# Minibinder mutations against a bacterial COQ10 START domain protein

The target was a bacterial coenzyme Q-binding protein COQ10 START domain-containing protein, possibly just one domain of it.

Target sequence: MVDQEGRTENSIVILVDVDRVFQWTNQLEIWPQLFTEYQSVEILERKENEFLFRLTMFPEEDKPAKSWVSKRWIDPVAKSARAERIDPLYPFAYMKIQWTYERLPQDIGTVMTWIQQFKVAPKCPWSQAEMESYLNCNTRIQMKAVKQAIEKMAERVCV

Starting binder, 63 residues: MRRETKRALVEFLRERLGSSGRRLVNVLEDALDDDDEDLFERLARALAKEFPDLGFSQFFAQE

Predicted structure:
């Protein structure tokens, strides 16, 4: 059976203006406060619109914390970002990520969309479908956490 | 608005907005599935104002 590229697409509404949502969600230093799964983010290289960085998750029972290096490119004009997992790639043969941000009608907020395109590694015991299911479930949880964090941040600024 | 009316609105918009409105319809549907009445209402009213020619008023008058 030929493995096809897996693709997920998930969207969420954040009731905060698109400029602040884009700005705050691309401040990698605060990702441990936005997501519930990242223990730390270490920026390894920074250019104007490019980041090389290390993500470290909270450890699972009796296992070392998962950690990997990714590269991220942002486009402030288009209000988009893309990223690629660099090393280690496992459990993927590749993992490519795109984030887009759209202003809602009547400027009531932002639709933030996360797209993942990937293939599981040859040695990974999970199928493409199993990985898609996991990624969709986990992504929805993390997007809700990010939404809640961003909306709470906006309340503090706009009393 | 009753839940069945909200579902009907989601399907109405899915048909009328086509592929270009897919993302908006999906987030409206997610608000319904999450039972988030405030978000659903905000989205629905914003869409009604943005697309007045689609006849959204019929869904708000069914209450």
């Amino acid at each position: 059976m030929v493995d096809q590229e897996g693709r997920t697409e998930n969207s969420i509404v954040i009731l905060v203006d698109v400029d602040r949502v884009f700005q705050w969600t691309n401040q990698l230093e605060i990702w441990p406060q936005l997501f519930t799964e990242y223990q730390s983010v270490e920026i390894l290289e920074r250019k104007e619109n490019e980041f090389l960085f290390r993500l470290t998750m909270f450890p699972e029972e009796d296992k070392p914390a998962k950690s990997w290096v990714s590269k991220r490119w942002i486009d402030p004009v288009a209000k988009s970002a893309r990223a690629e997992r660099i090393d280690p790639l496992y459990p993927f043969a590749y993992m490519k990520i795109q984030w887009t941000y759209e202003r809602l009608p009547q400027d009531i907020g932002t639709v933030m969309t996360w797209i993942q395109q990937f293939k599981v590694a040859p040695k990974c015991p999970w199928s493409q479908a199993e990985m898609e299911s996991y990624l969709n479930c986990n992504t929805r949880i993390q997007m809700k956490a990010v939404k809640q964090a961003i909306e709470k941040m906006a309340e503090r600024v706009c009393v | 608005m009753r839940r069945e009316t909200k579902r009907a609105l989601v399907e109405f918009l899915r048909e009328r907005l086509g592929s270009s409105g897919r993302r908006l319809v999906n987030v409206l549907e997610d608000a319904l599935d999450d039972d988030d009445e405030d978000l659903f209402e905000r989205l629905a009213r914003a869409l009604a104002k943005e697309f007045p020619d689609l006849g959204f008023s019929q869904f708000f008058a069914q209450e």

The site on the target combined a patch of β-strands, including E9, V13, E102, R103 and V111, with the loop residues L15, L104, P105, Q106 and I108. The binder faced it with helices 2 and 3.

Binding was never measured, and all structures and outcomes here were computed predictions. A script chose the mutations, and each mutant was built on and compared with the best design so far, called the working design.

## 1. L39M/E50K

In binder helix 3, L39 rested against target V13 and L15, while E50 touched target P105 and hydrogen-bonded to Q106. The L39M/E50K mutant was predicted to bind far worse and was dropped.

It could not be placed reliably on the target, so its contacts were unknown. Reversing a charge near target R103 may have been unfavorable, as may a more flexible side chain on the hydrophobic patch.

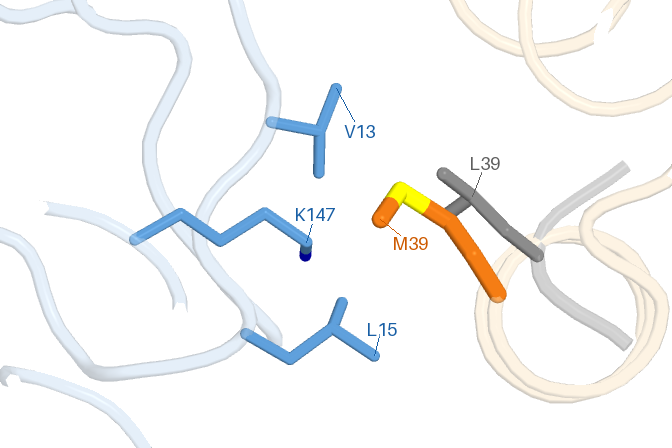
Binder L39M near target V13, L15 and K147, with the old side chain in gray, the new one in orange and target residues in blue. In every panel, a dashed line is a polar contact in that particular model; the text goes by what most predictions agree on, which may be fewer bonds.

## 2. R23L/L39V/L43W/L47I

Binder R23, in helix 2, formed salt bridges with target E9 and E102. In helix 3, L39 met target V13 and L15, L43 met target V13 and L104, and L47 grazed target P105. The four mutations left a far weaker predicted binder, and none was kept.

No dependable binding arrangement emerged. Leucine cannot pair with glutamates, and tryptophan may have crowded the interface, but the individual effects could not be separated.

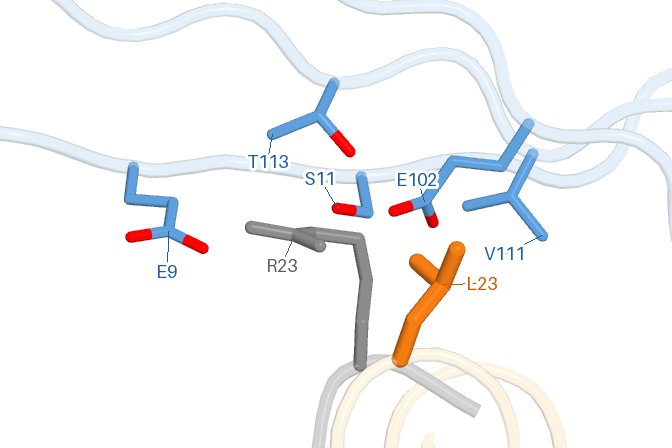
Binder R23L, overlaid on the earlier design's pose, with target E9, S11, E102, V111 and T113.

## 3. L39W/A46L

Both mutations enlarged helix 3 side chains: L39 lay on target V13 and L15, and A46 sat against target P105, Q106 and I108. Compared with the working design, the mutant's predicted binding was far worse, and it was discarded.

Its position on the target was uncertain. Alanine lets a helix approach a loop closely, so leucine may have held the two apart, though the bulky tryptophan was also a suspect.

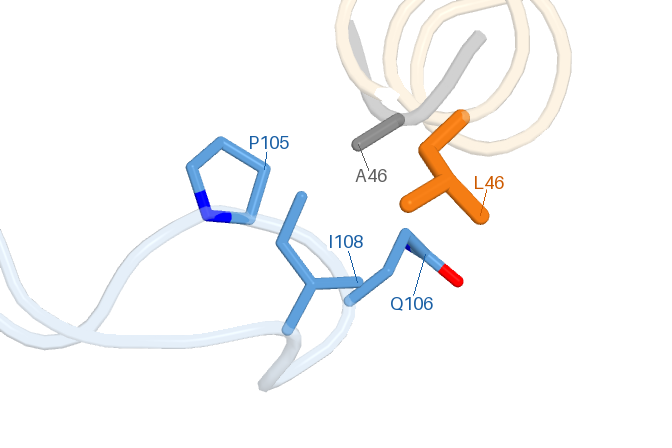
Binder A46L, overlaid on the earlier design's pose, with target P105, Q106 and I108.

## 4. R42K/Q58R

Binder R42, in helix 3, only brushed target L15 and I108, and Q58, in helix 4, had no consistent contact with the target. The R42K/Q58R mutant was predicted to bind better and became the working design.

K42 brushed the same two residues, and R58 stayed out of the interface. The contacts did not explain the gain.

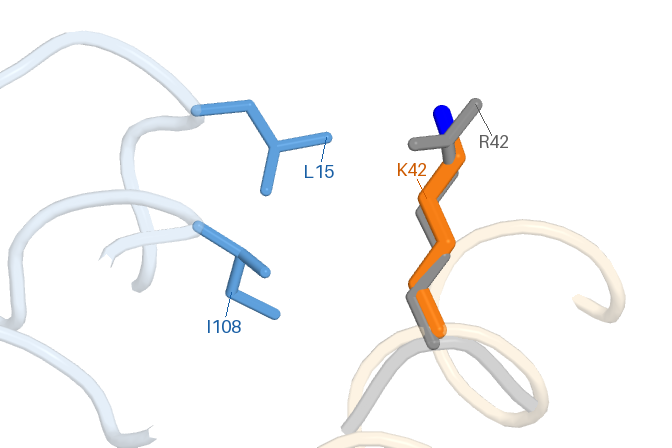
Binder R42K with target L15 and I108.

## 5. L24S/L47F

Binder L24, in helix 2, leaned on target P105, which L47 just reached from helix 3. L24S/L47F made for a stronger predicted binder, and both mutations were carried forward.

F47 now lay against target P105, while S24 only skimmed target R103, L104 and P105. Nearby, binder V27 gained target L104, and binder L43 traded target V13 for P105 and I108. Binder L39 also lost target V13, and a salt bridge between binder R22 and target E9 disappeared. Aromatic rings pack well on proline, which may have helped the binder settle toward the loop, although neither mutation was tested alone.

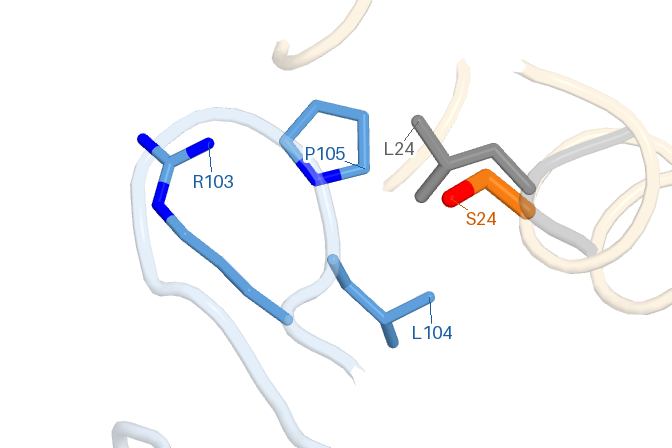
Binder L24S, with the old binder overlaid on the new pose, beside target R103, L104 and P105.

## 6. R22P/S24Q/L43I/D53E

Binder S24 made only glancing contact with target R103 to P105, and binder L43 sat on target P105 and I108. R22 in helix 2 and D53 in a binder loop had no lasting target partners. Set against the working design, the mutant's computed binding was better, so all four mutations were adopted.

Q24 hydrogen-bonded to the backbone of target R103, and both Q24 and I43 touched target L104. Binder R23 added a hydrogen bond to target T100 and contact with T113, while binder V27 shifted from target L104 to V111. Glutamine's longer reach to the backbone was a plausible contributor, but the gain belonged to the set.

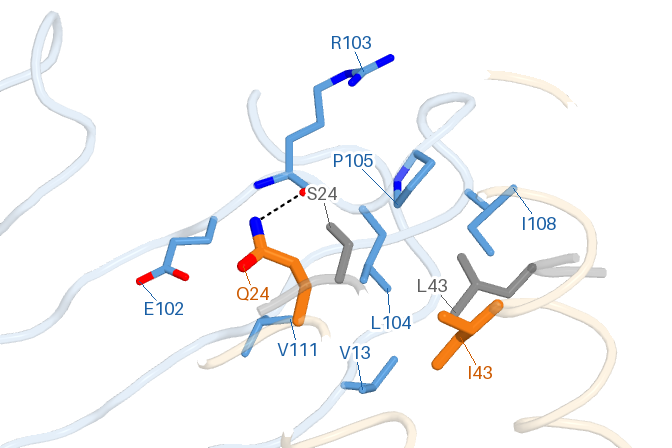
Binder S24Q and L43I with target V13, E102, R103, L104, P105, I108 and V111.

## 7. Q24H/K49A

Binder Q24 bonded to the backbone of target R103 and touched L104, while K49, in helix 3, lay along target Q106. The Q24H/K49A mutant showed neither gain nor loss in predicted binding, and the working design stood.

H24 kept the backbone hydrogen bond and touched target E102, and A49 still reached target Q106. Binder F51 gained target P105, whereas binder R23 lost its packing against target E102 and came near the like-charged target R7. Histidine apparently could stand in for glutamine, unless opposing effects cancelled.

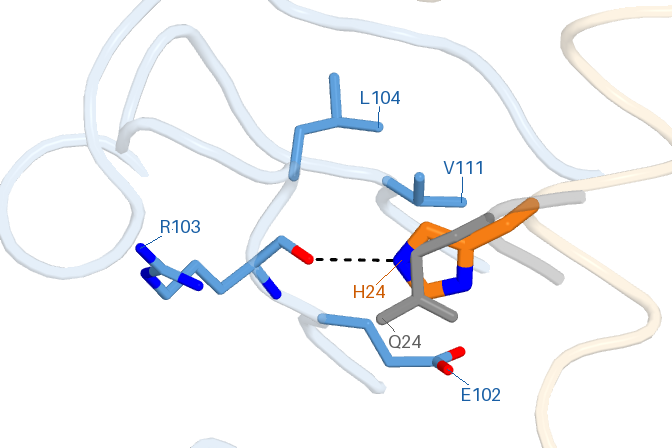
Binder Q24H with target E102, R103, L104 and V111.

## 8. G21M/K49A

G21, in the binder loop before helix 2, made no regular target contact, and binder K49 rested on target Q106. G21M/K49A left the binder stronger in the prediction, and this mutant became the working design.

M21 reached target P105, and A49 retained the contact with target Q106. Extra nonpolar cover for the proline was the likelier explanation, since K49A had also appeared in the neutral mutant 7, but G21M was not isolated.

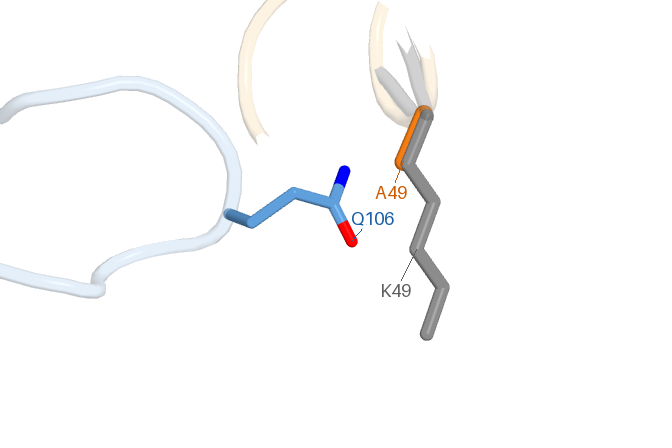
Binder K49A with target Q106.

## 9. R23K/V27K/F47K/E50L

Binder R23 paired with target E9 and E102, V27 sat on target V13 and V111, and F47 covered target P105. Binder E50 by now formed a salt bridge with target R103 and hydrogen bonds to the backbone and side chain of Q106. Relative to the working design, modelled binding was far worse, and the mutant was rejected.

The prediction gave no trustworthy complex. Putting lysines at two hydrophobic contacts and removing the glutamate's polar bonds could each have been costly.

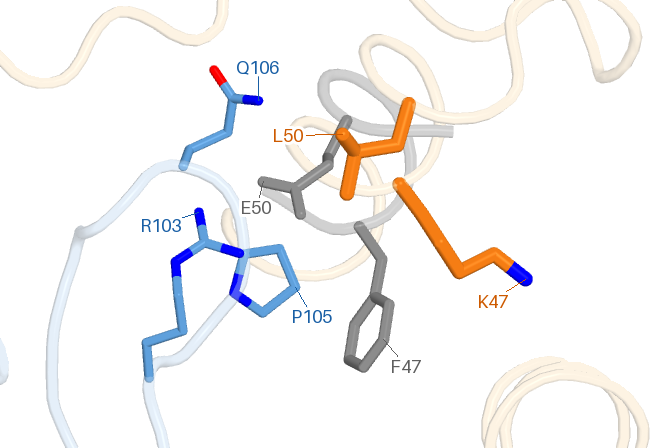
Binder E50L and F47K, overlaid on the earlier design's pose, with target R103, P105 and Q106.

## 10. V27W/A49Y

Two small binder residues became aromatic: V27, which met target V13 and V111, and A49, which met target Q106. The mutant was expected to bind far worse and was dropped.

It found no well-defined position on the target. Valine suited the two valines opposite it, and tryptophan probably needed more room than the strands allowed, though tyrosine may have contributed.

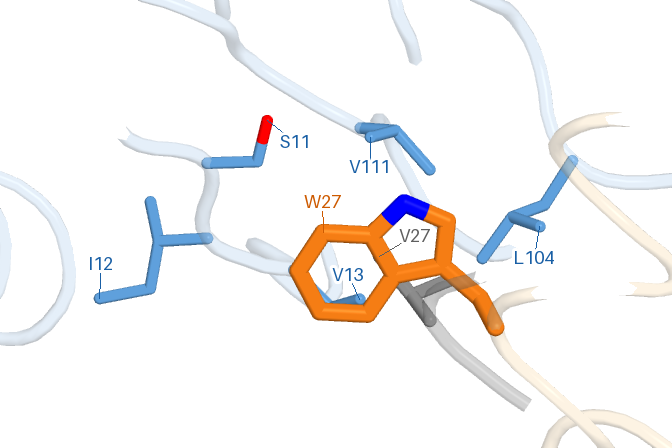
Binder V27W with target S11, I12, V13, L104 and V111.

## 11. V27M/A46F

Binder V27 faced target V13 and V111, and binder A46 was tucked against target P105, Q106 and I108. V27M/A46F produced a far weaker predicted binder and was not retained.

The complex was too uncertain for contacts to be read. Together with mutants 3 and 10, the result suggested little spare room at one or both positions.

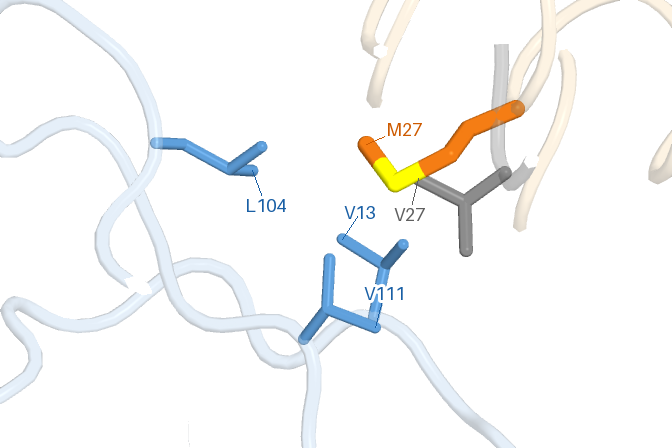
Binder V27M with target V13, L104 and V111.

## 12. Q24A/F47M

Binder Q24 held the backbone of target R103 and touched L104, while the ring of F47 lay on target P105. Next to the working design, the mutant's computed binding was far worse, and it was set aside.

A24 lost the hydrogen bond and scarcely reached the target, though M47 still touched target P105. Binder R23 switched its hydrogen bond from target T100 to T113 and gained V111, and binder I43 lost target L104. The missing backbone bond, the missing ring or both probably accounted for the decline.

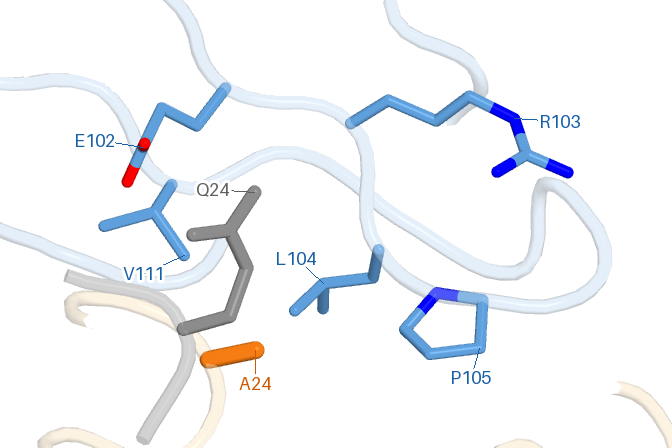
Binder Q24A with target E102, R103, L104, P105 and V111.

## 13. R23V/E50H

Binder R23 bridged target E9 and E102 and hydrogen-bonded to T100, while binder E50 engaged target R103, P105 and Q106. The R23V/E50H mutant was predicted to bind worse and was dropped.

V23 touched target E102 and V111, and H50 kept contact with target P105 and Q106, including a hydrogen bond to the latter. The salt bridges were gone, as were the bonds to target T100 and the Q106 backbone. The remaining contacts seemingly preserved the fit without making up for those losses.

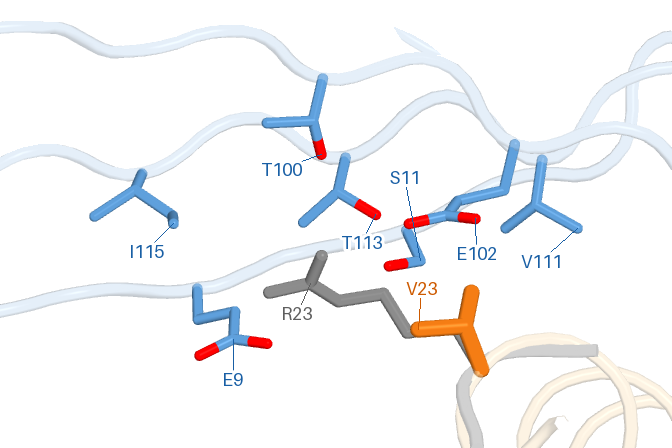
Binder R23V with target E9, S11, T100, E102, V111, T113 and I115.

## 14. R23M/I43V/A46V/F51I

On the binder, R23 paired with target E9 and E102, I43 touched target L104, A46 fitted against target P105, Q106 and I108, and loop residue F51 grazed target P105. These mutations left the binder far weaker in the model, and the working design was unchanged.

No reliable placement was found. Losing the arginine's charge and putting a branched side chain in the alanine's space were both plausible causes.

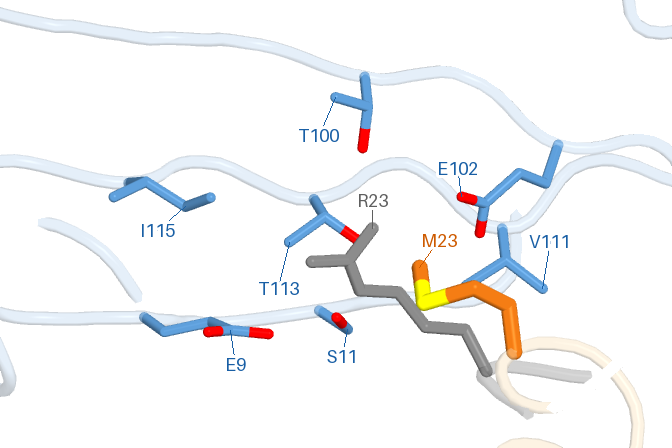
Binder R23M, overlaid on the earlier design's pose, with target residues including E9, T100, E102 and T113.

## 15. E37D/F56L/F60L/E63D

Binder E37 in helix 3, F56 and F60 in helix 4, and the terminal E63 all lacked persistent target contacts. Weighed against the working design, the mutant's predicted binding was about equivalent, and it was not adopted.

The new residues did not engage the target either. Changes that preserved charge or hydrophobic character outside the interface appeared to be tolerated here.

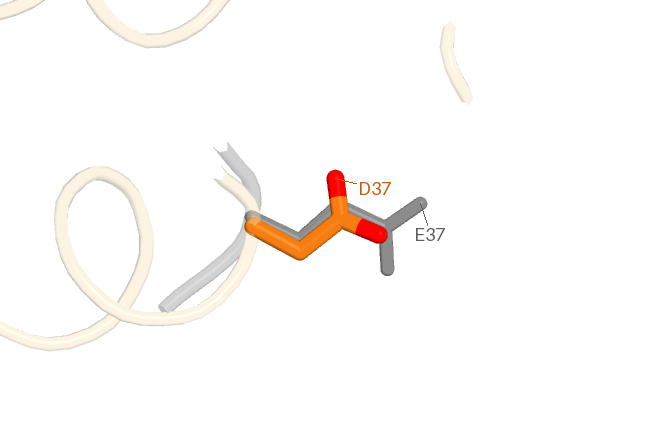
Binder E37D, with no target residue close enough to be drawn.

## 16. F47D/F51I

Binder F47 pressed on target P105, and binder F51 lay at the fringe of the same proline. The F47D/F51I mutant was computed to bind far worse and was discarded.

Its binding mode was unresolved. Aspartate is short, charged and unfavorable within a helix, so it was probably a poor replacement for a ring against proline, although F51I could have added to the loss.

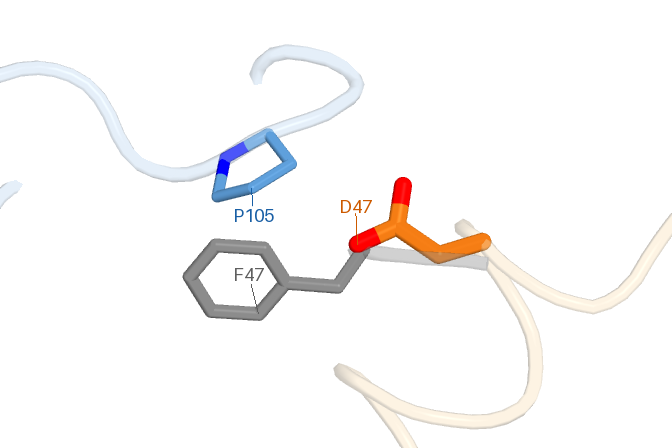
Binder F47D, overlaid on the earlier design's pose, with target P105.

## 17. A46L/E50F

Binder A46 sat close against target P105, Q106 and I108, and one turn along the helix E50 bonded to target R103 and Q106. A46L/E50F gave a far weaker predicted binder, and neither mutation was kept.

As with every enlargement of A46, the binder could not be positioned with confidence. Crowding at the target loop was a likely cause, and phenylalanine also lacked the glutamate's charge and hydrogen-bond acceptors.

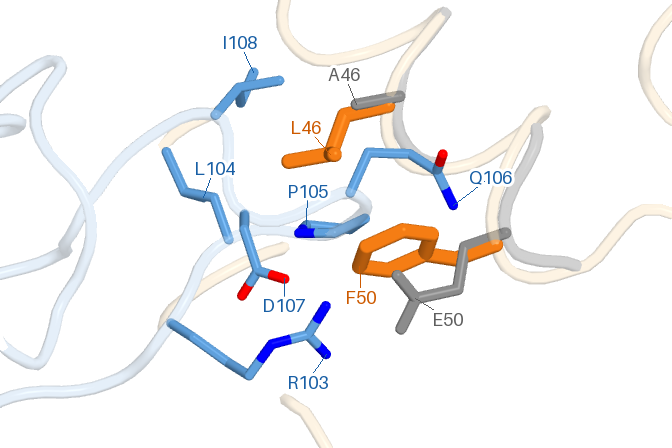
Binder E50F and A46L, overlaid on the earlier design's pose, with target R103 through I108.

## 18. R23E/L39Q

Binder R23 complemented the acidic target residues E9 and E102, and binder L39 covered target V13 and L15. In comparison with the working design, expected binding was far worse, and the mutant was rejected.

E23 still touched target E102 but brought a negative charge close to target E9. Q39 kept target V13 and lost L15. Repulsion in place of salt bridges probably hurt, and the polar amide may have suited the hydrophobic patch poorly.

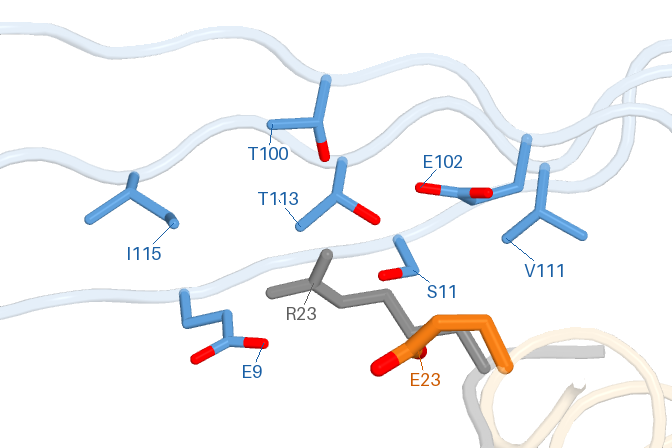
Binder R23E with target E9, S11, T100, E102, V111, T113 and I115.

## 19. Q24K/F47W

Binder Q24 contacted target L104 and the backbone of R103, and binder F47 rested on target P105. The Q24K/F47W mutant was predicted to bind far worse and was dropped.

K24 kept the backbone hydrogen bond but not the contact with target L104, and W47 still met target P105. Binder M21 lost that proline, and binder R23 lost its bond to target T100. The larger ring may have displaced the methionine, but these modest changes only partly explained so large a decline.

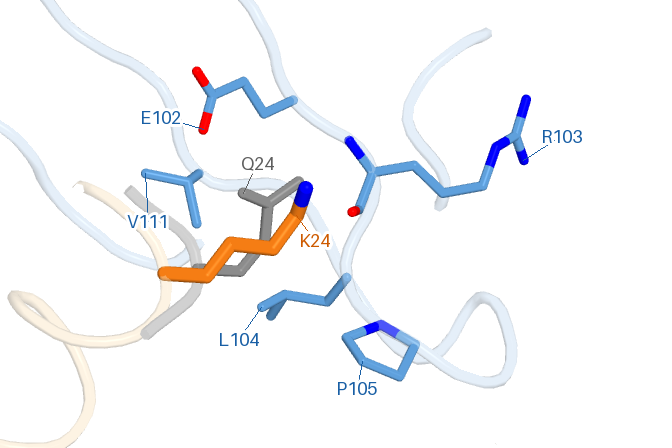
Binder Q24K with target E102, R103, L104, P105 and V111.

## The final design and what the target favored

Mutant 8 was the best design overall, with far better predicted binding than the start. It carried G21M/R22P/L24Q/R42K/L43I/L47F/K49A/D53E/Q58R, accumulated through mutants 4, 5, 6 and 8.

Final binder: MRRETKRALVEFLRERLGSSMPRQVNVLEDALDDDDEDLFEKIARAFAAEFPELGFSRFFAQE

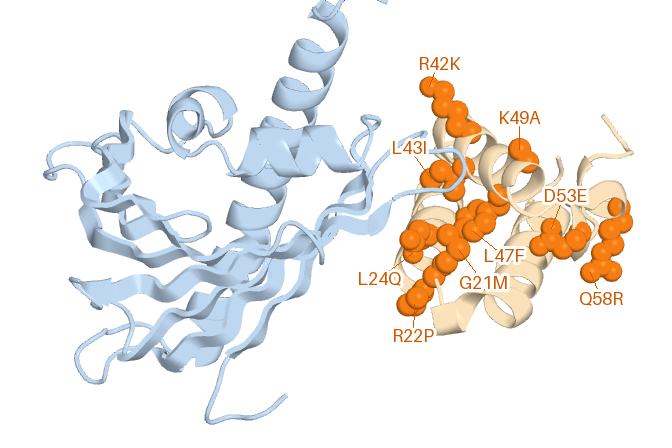
The whole final complex, with the target in pale blue, the binder in pale orange and side chains that differ from the start as orange spheres.

The final interface was predicted with confidence, but every mutant combined several mutations, so preferences at single positions remained inferences.

The predictions favored a hydrophobic center flanked by matched charges. Arginine at binder position 23 paired with target E9 and E102, and glutamate at position 50 engaged target R103 and Q106. Position 24 suited glutamine, or perhaps histidine, bonding to the backbone of target R103. Target P105 was best covered by phenylalanine at 47 together with methionine at 21. Binder V27, L39 and I43 supplied aliphatic contacts to target V13, L15, L104 and V111, while alanine fitted the target loop at binder position 46 and sufficed at 49.

The same predictions argued against enlarging binder positions 27 or 46, removing or reversing the charges at 23 and 50, and placing charged or polar side chains at 27, 39 or 47. They also disfavored alanine or lysine at 24 and methionine or tryptophan at 47, at least in the pairs tried.